Researcher: A strand tyrosine, offering both a ring to pack against and a backbone to hydrogen-bond with, marks this site on our target, small ribosomal subunit protein bS16.

The target sequence is: MAVKIRLKRMGAKKSPFYRIVVADSRSPRDGRFIETVGTYNPVAKPAEVKIDEELALKWLQTGAKPSDTVRNLFSSQGIMEKFHNAKQGK

The starting nanobody is: QVQLQESGGGLVQAGGSLRLSCAASGYPVEDYINGWYRQAPGKEREFVAAIFPGGLIFYADSVKGRFTISRDNAKNTVYLQMNSLKPEDTAVYYCAAIDIDDDDYDYWGQGTQVTVSS

Folding the sequences together gives this model.
């Protein structure tokens, strides 16, 4: 199963809100996603990133491919470093 | 129609500085993720820096502390200030804009060459 982790905009342009979602790459773009692993609220002060780290790591470990934008958010939260360290060591 | 135009590249000695500009038209820069990528000969394009709606900023580890991304919403322009340049920074630098709804690279500039001599 080819699985991607991507951003999905949910708010209006003036008040954007984003979810970080896991989706099957074979599904239609506007169709179902498997689950939400986090959010990004750019209009919060300061801008707010919330990620379920355990869930994000689980999907990464199963081979899910994050977009560049999601990879940046994950890296800011230390998730990509933890994922990389887990693959190299036990 | 979204268009991006880079400028500010050139030849510089190691330790020097350059400022790249990316003039955008067709979209407000504050509504998109704007980023800089670079590609050295024989290598894949790599991420350099990004600025998100709401102002979050990200850098590749190789440029942290040396490069600064910024934007000027009034001029609809994104910048990359590059300090303490090294020969390994030599590459074609591209600016890009990503509409998060697609979460894909929708728009790219033509690229500007940066060459750092030792």
């Amino acid at each position: 199963m080819a699985v991607k982790i991507r951003l999905k905009r949910m708010g209006a342009k003036k008040s954007p809100f984003y979810r970080i979602v896991v989706a099957d790459s074979r599904s239609p773009r506007d169709g179902r996603f498997i689950e939400t692993v986090g959010t990004y609220n750019p209009v919060a002060k300061p801008a707010e990133v919330k990620i379920d780290e355990e869930l994000a790591l689980k999907w990464l470990q199963t081979g899910a491919k994050p977009s560049d934008t999601v990879r940046n958010l994950f890296s800011s939260q230390g998730i990509m470093e933890k994922f990389h360290n887990a693959k190299q060591g036990k | 129609q979204v268009q991006l135009q880079e400028s500010g590249g050139g030849l510089v000695q190691a330790g020097g500085s350059l400022r790249l500009s990316c003039a955008a038209s067709g979209y407000p820069v504050e509504d998109y993720i704007n980023g800089w990528y670079r590609q050295a000969p024989g290598k894949e394009r790599e991420f350099v820096a990004a600025i998100f709606p709401g102002g979050l900023i990200f850098y590749a580890d190789s440029v942290k502390g040396r490069f600064t991304i910024s934007r000027d919403n009034a001029k609809n322009t994104v910048y990359l200030q590059m300090n303490s340049l090294k020969p390994e920074d030599t590459a074609v630098y591209y600016c890009a804009a990503i509409d998060i709804d697609d979460d894909d690279y929708d728009y790219w500039g033509q690229g500007t060459q940066v060459t750092v001599s030792s």

How do they meet?

Modeller: All structures and binding effects here are computed predictions, not measurements. Numbering runs sequentially along each chain, without an antibody scheme.

That tyrosine is target Y40. The binder's CDR2 covers it and the helical target residues T69, N72 and L73, while framework Y37 hydrogen-bonds to target D68. The acidic CDR3 reaches target R6, L7, R9 and R29. Every swap is in the binder, and each mutant is compared with the parent, the best design so far.

Researcher: What do A50Q, L56N and F58S do in CDR2?

Modeller: They are predicted to diminish binding. In the parent, A50 grazes target N72, L56 rests on Y40, and F58 covers N72, L73 and S76. Polar replacements plausibly sacrifice packing, but the mutant has no reliable pose, and no single swap can be blamed.

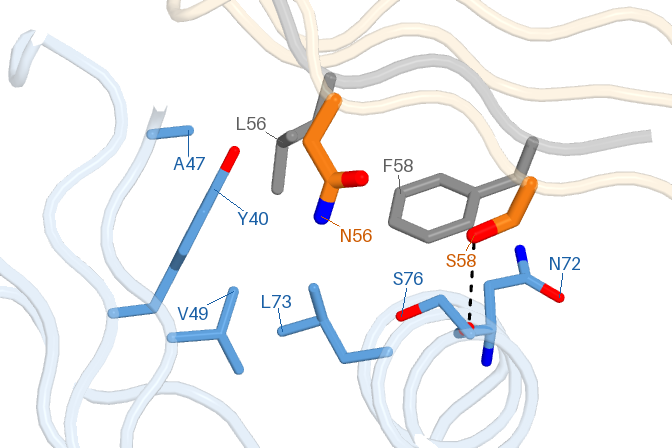
F58S and L56N near target Y40, N72 and L73, with old side chains gray, new ones orange and target residues blue. Dashes in these pictures mark polar contacts in a single prediction; the text follows the consensus of the predictions, so the two can differ.

Researcher: And F52K, also in CDR2?

Modeller: It comes out behind in the prediction. F52 lies against target Y40, T69 and L73. The lysine cannot be placed confidently, but a charge probably suits this largely nonpolar patch poorly.

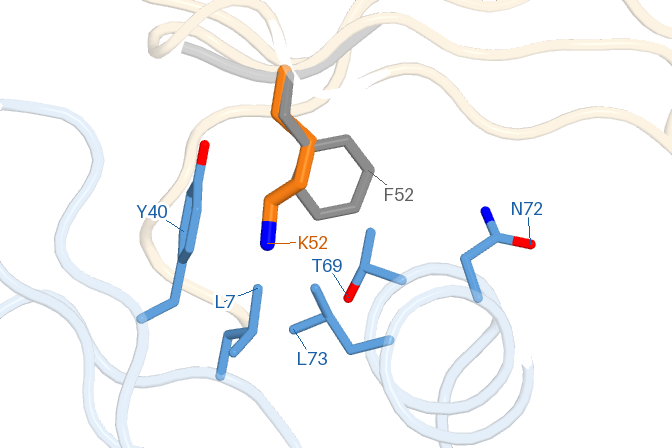
F52K laid onto the parent's pose, near target Y40, T69 and L73.

Researcher: What about Y105K in CDR3?

Modeller: That mutant is inferior by the score. Its pose is uncertain, and Y105 has no steady target contact to lose, so contacts don't explain the result.

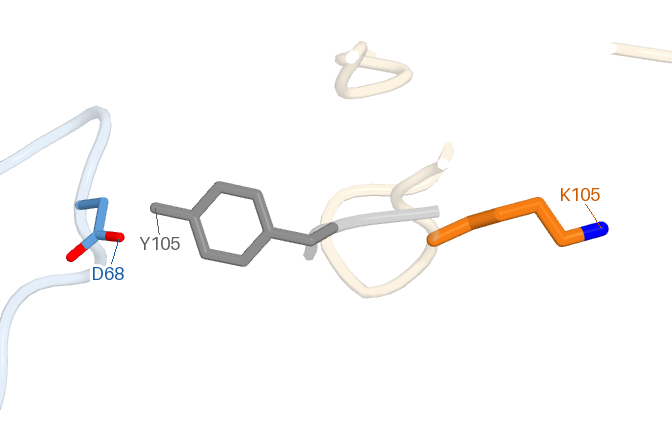
Y105K laid onto the parent's pose, with target D68.

Researcher: Suppose I33E in CDR1 comes with F52L and D103T.

Modeller: The combination is expected to hurt. In the parent, I33 and F52 both touch target T69, while CDR3's D103 hydrogen-bonds to target S67, T69 and the L7 backbone. All three swaps could disturb that cluster, though no dependable pose shows how.

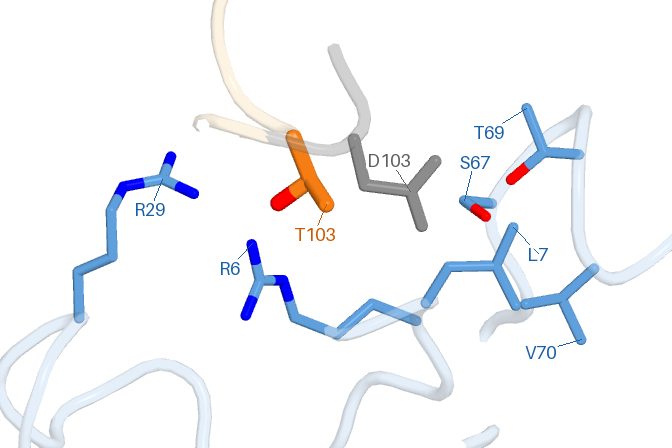
D103T laid onto the parent's pose, near target L7, S67 and T69.

Researcher: How do G54W, F58H and D102S fare?

Modeller: They are predicted to be deleterious, with the placement unresolved. Serine cannot keep D102's salt bridge to target R29, histidine makes the helix contact at 58 more polar, and tryptophan adds bulk where CDR2's G54 skims target Y40, P42 and A47. Their effects can't be separated.

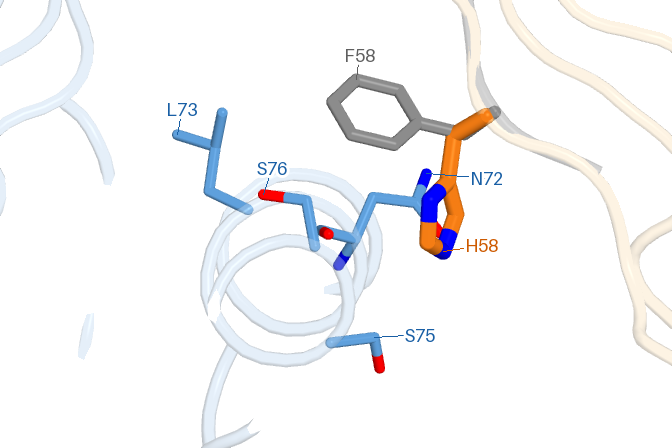
F58H laid onto the parent's pose, near target N72, L73 and S76.

Researcher: And G54N, F58G and D103E?

Modeller: This mutant comes out behind, without a trustworthy predicted pose. Glycine removes the ring lying on target N72, L73 and S76, asparagine adds a side chain near target Y40, and glutamate lengthens a hydrogen-bonding acid. Any of these might be responsible.

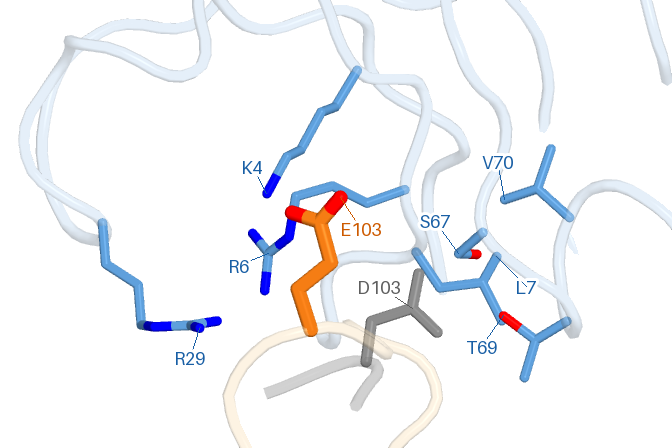
D103E laid onto the parent's pose, near target R6, L7, S67 and T69.

Researcher: What happens with I33F, G54L and G55V?

Modeller: They are expected to hurt, and no clear pose emerges. I33 touches target T69, and both CDR2 glycines brush target Y40. Larger side chains may crowd the interface or restrict the loop's backbone.

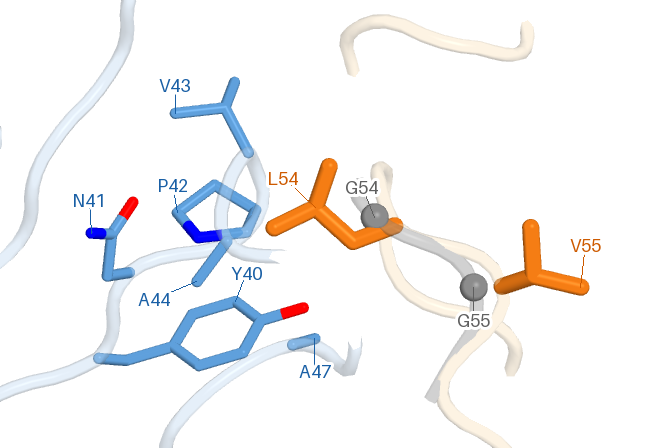
G54L and G55V laid onto the parent's pose, near target Y40, P42 and A47.

Researcher: And G54E alone?

Modeller: It is inferior by the score, with an uncertain placement. Every mutant replacing G54 falls behind, whatever the chemistry, and this one isolates the position. I infer that the loop beside target Y40, P42 and A47 needs glycine's small size or backbone freedom.

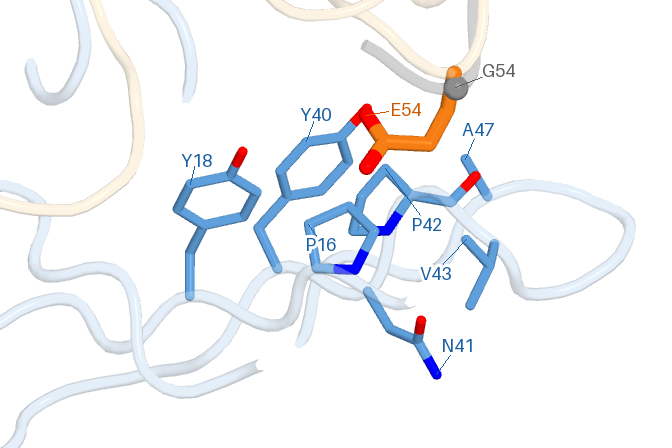
G54E laid onto the parent's pose, near target Y40, P42 and A47.

Researcher: What of G55R, D103E and Y105Q?

Modeller: Together they are predicted to diminish binding, so the starting design remains the parent. Arginine adds bulk and charge near target Y40, glutamate alters the reach toward target S67 and T69, and Y105 has no lasting contact. Without a credible pose, the cause stays open.

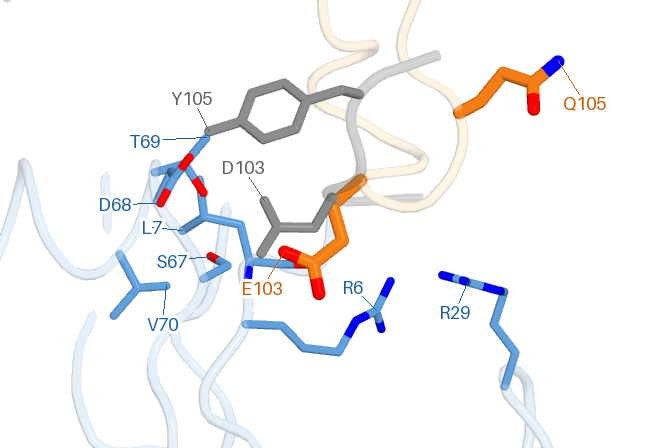
D103E and Y105Q laid onto the parent's pose, near target L7, S67, D68 and T69.

Researcher: What does F52M do?

Modeller: It is predicted to boost binding greatly, and this mutant becomes the parent. Methionine keeps the packing on target Y40 and T69 but leaves L73. Binder D103 gains a salt bridge to target R6 while losing its hydrogen bonds to S67 and T69, and binder I33 stops packing on T69. A flexible nonpolar chain may fit better than a rigid ring, though the contacts hardly explain so large a gain.

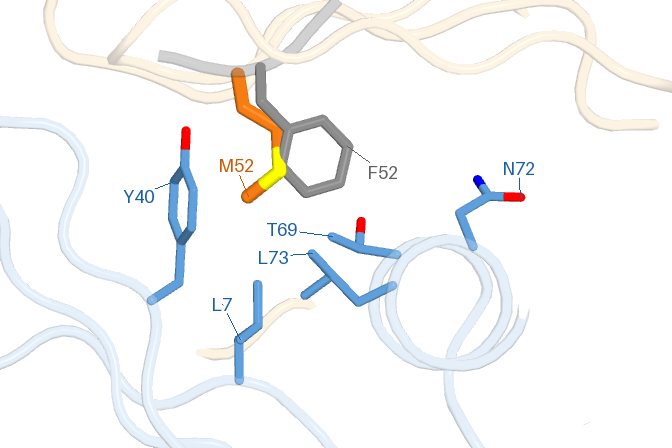
F52M near target Y40, T69 and L73.

Researcher: How does Y105K behave on this parent?

Modeller: It is predicted to be deleterious here too. Neither residue holds a target contact. Elsewhere, binder I33, I100 and D101 gain packing on target T69, Y18 and R9, while binder P53 loses target P42. The effect may be indirect, through CDR3's shape or charge.

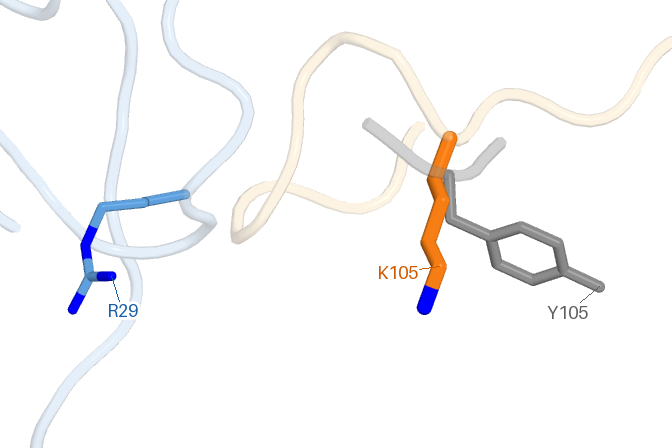
Y105K with target R29.

Researcher: And I33Y, I100L and D103E together?

Modeller: They come out ahead in the prediction and are all carried forward. Where I33 made only glancing contact, Y33 rests on target D68 and T69. I100 merely brushed target R29, whereas L100 nestles against L7, Y18 and T69. E103 trades the salt bridge to target R6 for hydrogen bonds to S67, T69 and the L7 backbone.

The pose also shifts: binder M52, L56 and F58 gain target L73, A47 and S76, respectively, while F58 leaves L73 and framework F47 leaves N72. Fuller packing around T69 may explain the gain, but no swap earns individual credit. D103E also appears in losing mutants, so a combination's outcome need not apply to each member.

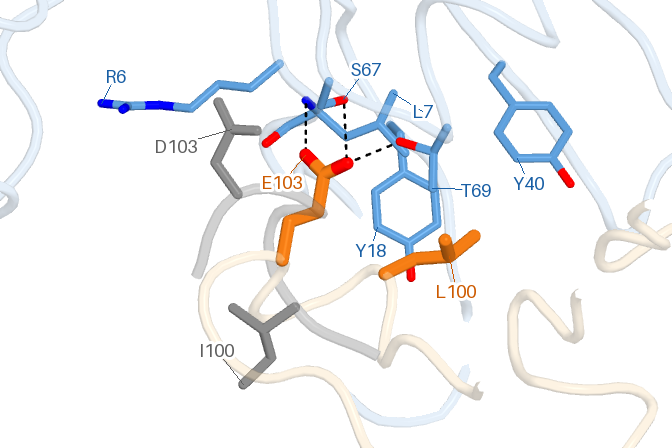
D103E and I100L, with the old binder laid onto the new pose, near target L7, Y18, S67 and T69.

Researcher: What about Y33H, L56T and, in CDR3, D104N?

Modeller: That mutant is far inferior by the score and cannot be positioned reliably. Y33 covers target D68 and T69, and L56 covers Y40 and A47, so smaller, more polar residues may weaken both patches. D104 has no steady contact in this parent, though its charge could matter.

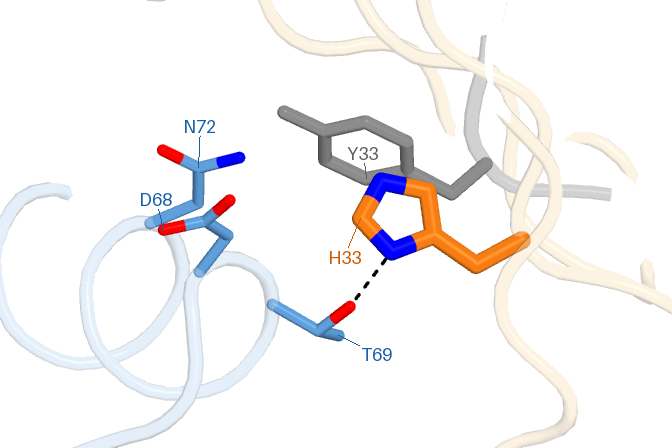
Y33H near target D68, T69 and N72.

Researcher: And G55D, F58L and D106Q?

Modeller: These are predicted to be beneficial, and all enter the parent. L58 keeps target N72 and touches S75 instead of S76. Position 55 and CDR3's 106 make no stable contact before or after. Binder I98 gains packing on target T69, and D102 regains its salt bridge to R29. Leucine seems sufficient against the helix, but which swap drives the gain is unresolved.

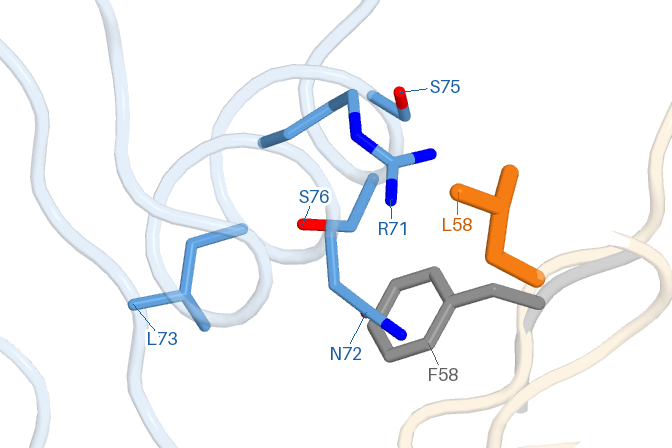
F58L near target N72, S75 and S76.

Researcher: What does P28T do in CDR1?

Modeller: It is predicted to be neutral and is not kept. Neither proline nor threonine engages the target steadily, which fits that result.

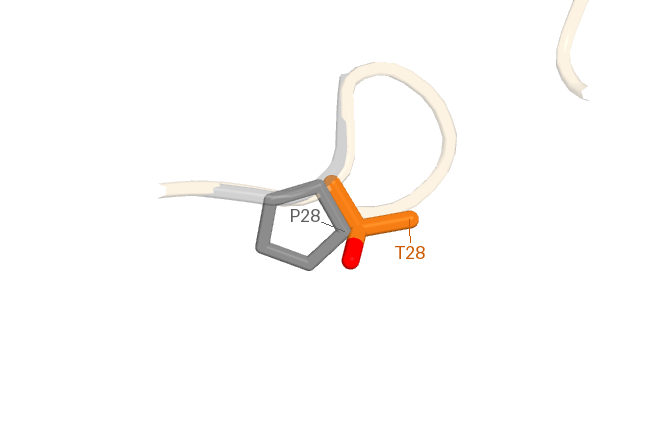
P28T, with no target residue close enough to draw.

Researcher: How about I57V, D102L and D104S?

Modeller: They are expected to hurt. In this parent both aspartates form salt bridges with target R29, and both bridges vanish. CDR2 position 57 loses its light touch on target N72, and binder Y33 and Y37 lose their contacts with target D68. Removing the acids is a plausible cause, though not an isolated one.

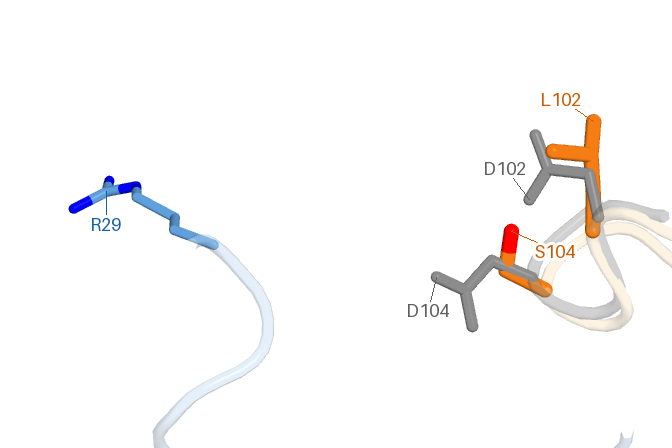
D102L and D104S with target R29.

Researcher: And D102R by itself?

Modeller: It comes out about level in the prediction, and the parent stays. A salt bridge gives way to a positive charge near target R29, which would ordinarily be unfavorable. That bridge therefore seems dispensable, perhaps because binder D104 remains to pair with R29.

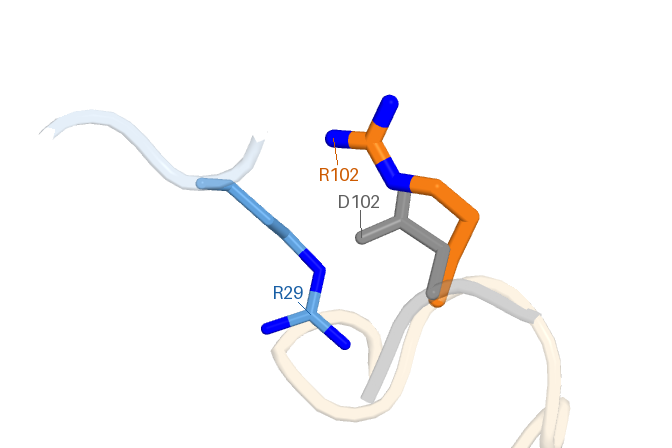
D102R with target R29.

Researcher: What does E103S do?

Modeller: It is predicted to diminish binding. Glutamate hydrogen-bonds to target S67, T69 and the L7 backbone, whereas serine only grazes R29. Binder Y33, L58 and I98 also lose packing on target D68, S75 and T69, although F47 regains N72. Serine probably lacks the reach and the carboxylate to tie strand and helix together.

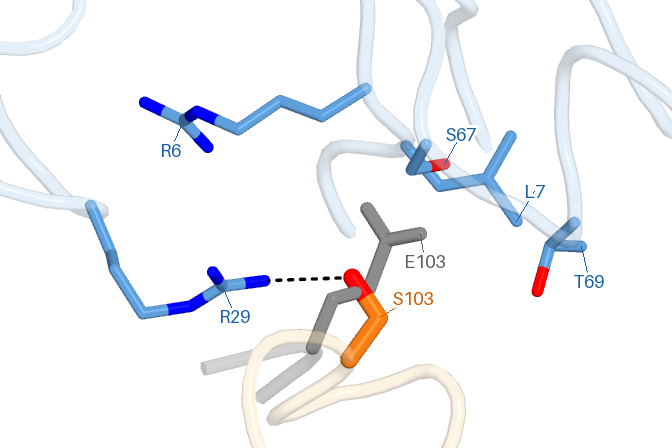
E103S near target L7, R29, S67 and T69.

Researcher: Which design is best overall?

Modeller: The one carrying I33Y, F52M, G55D, F58L, I100L, D103E and D106Q. It is far superior to the start by the score, and its predicted interface is moderately confident.

Its sequence is: QVQLQESGGGLVQAGGSLRLSCAASGYPVEDYYNGWYRQAPGKEREFVAAIMPGDLILYADSVKGRFTISRDNAKNTVYLQMNSLKPEDTAVYYCAAIDLDDEDYQYWGQGTQVTVSS

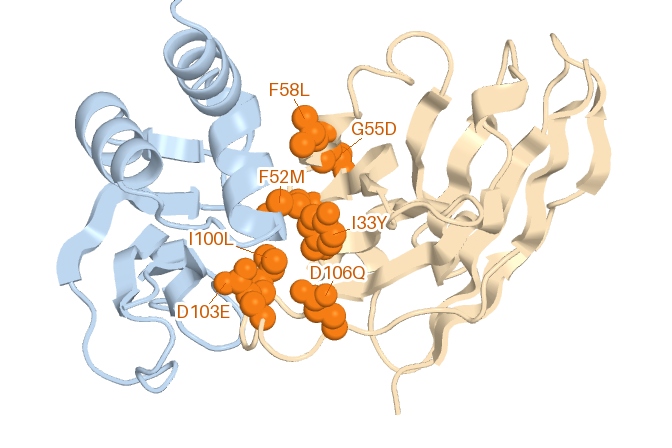
The final complex, with the target pale blue, the binder pale orange and side chains that differ from the start as orange spheres.

Researcher: So what does this target want from a binder?

Modeller: The predictions favor packing around target T69 and Y40, flanked by acids. The clearest single-swap evidence supports flexible, nonpolar methionine at binder position 52, glycine at 54, and an acid at 103 that reaches target S67, T69 and the L7 backbone.

With support only from combinations, they favor tyrosine at 33 over target D68 and T69, and leucines at 56 against Y40, at 58 along the helix, and at 100 against L7 and Y18. The modelled interface also has binder Y37 hydrogen-bonding to target D68, P53 making a backbone hydrogen bond to Y40, I98 resting on D68 and T69, D101 pairing with R9, and D102 and D104 pairing with R29.

The predictions argue against lysine at 52 or 105, added bulk at 54 and serine at 103. Less certainly, they disfavor small polar residues at 56 and 58, and removing both acids that face target R29.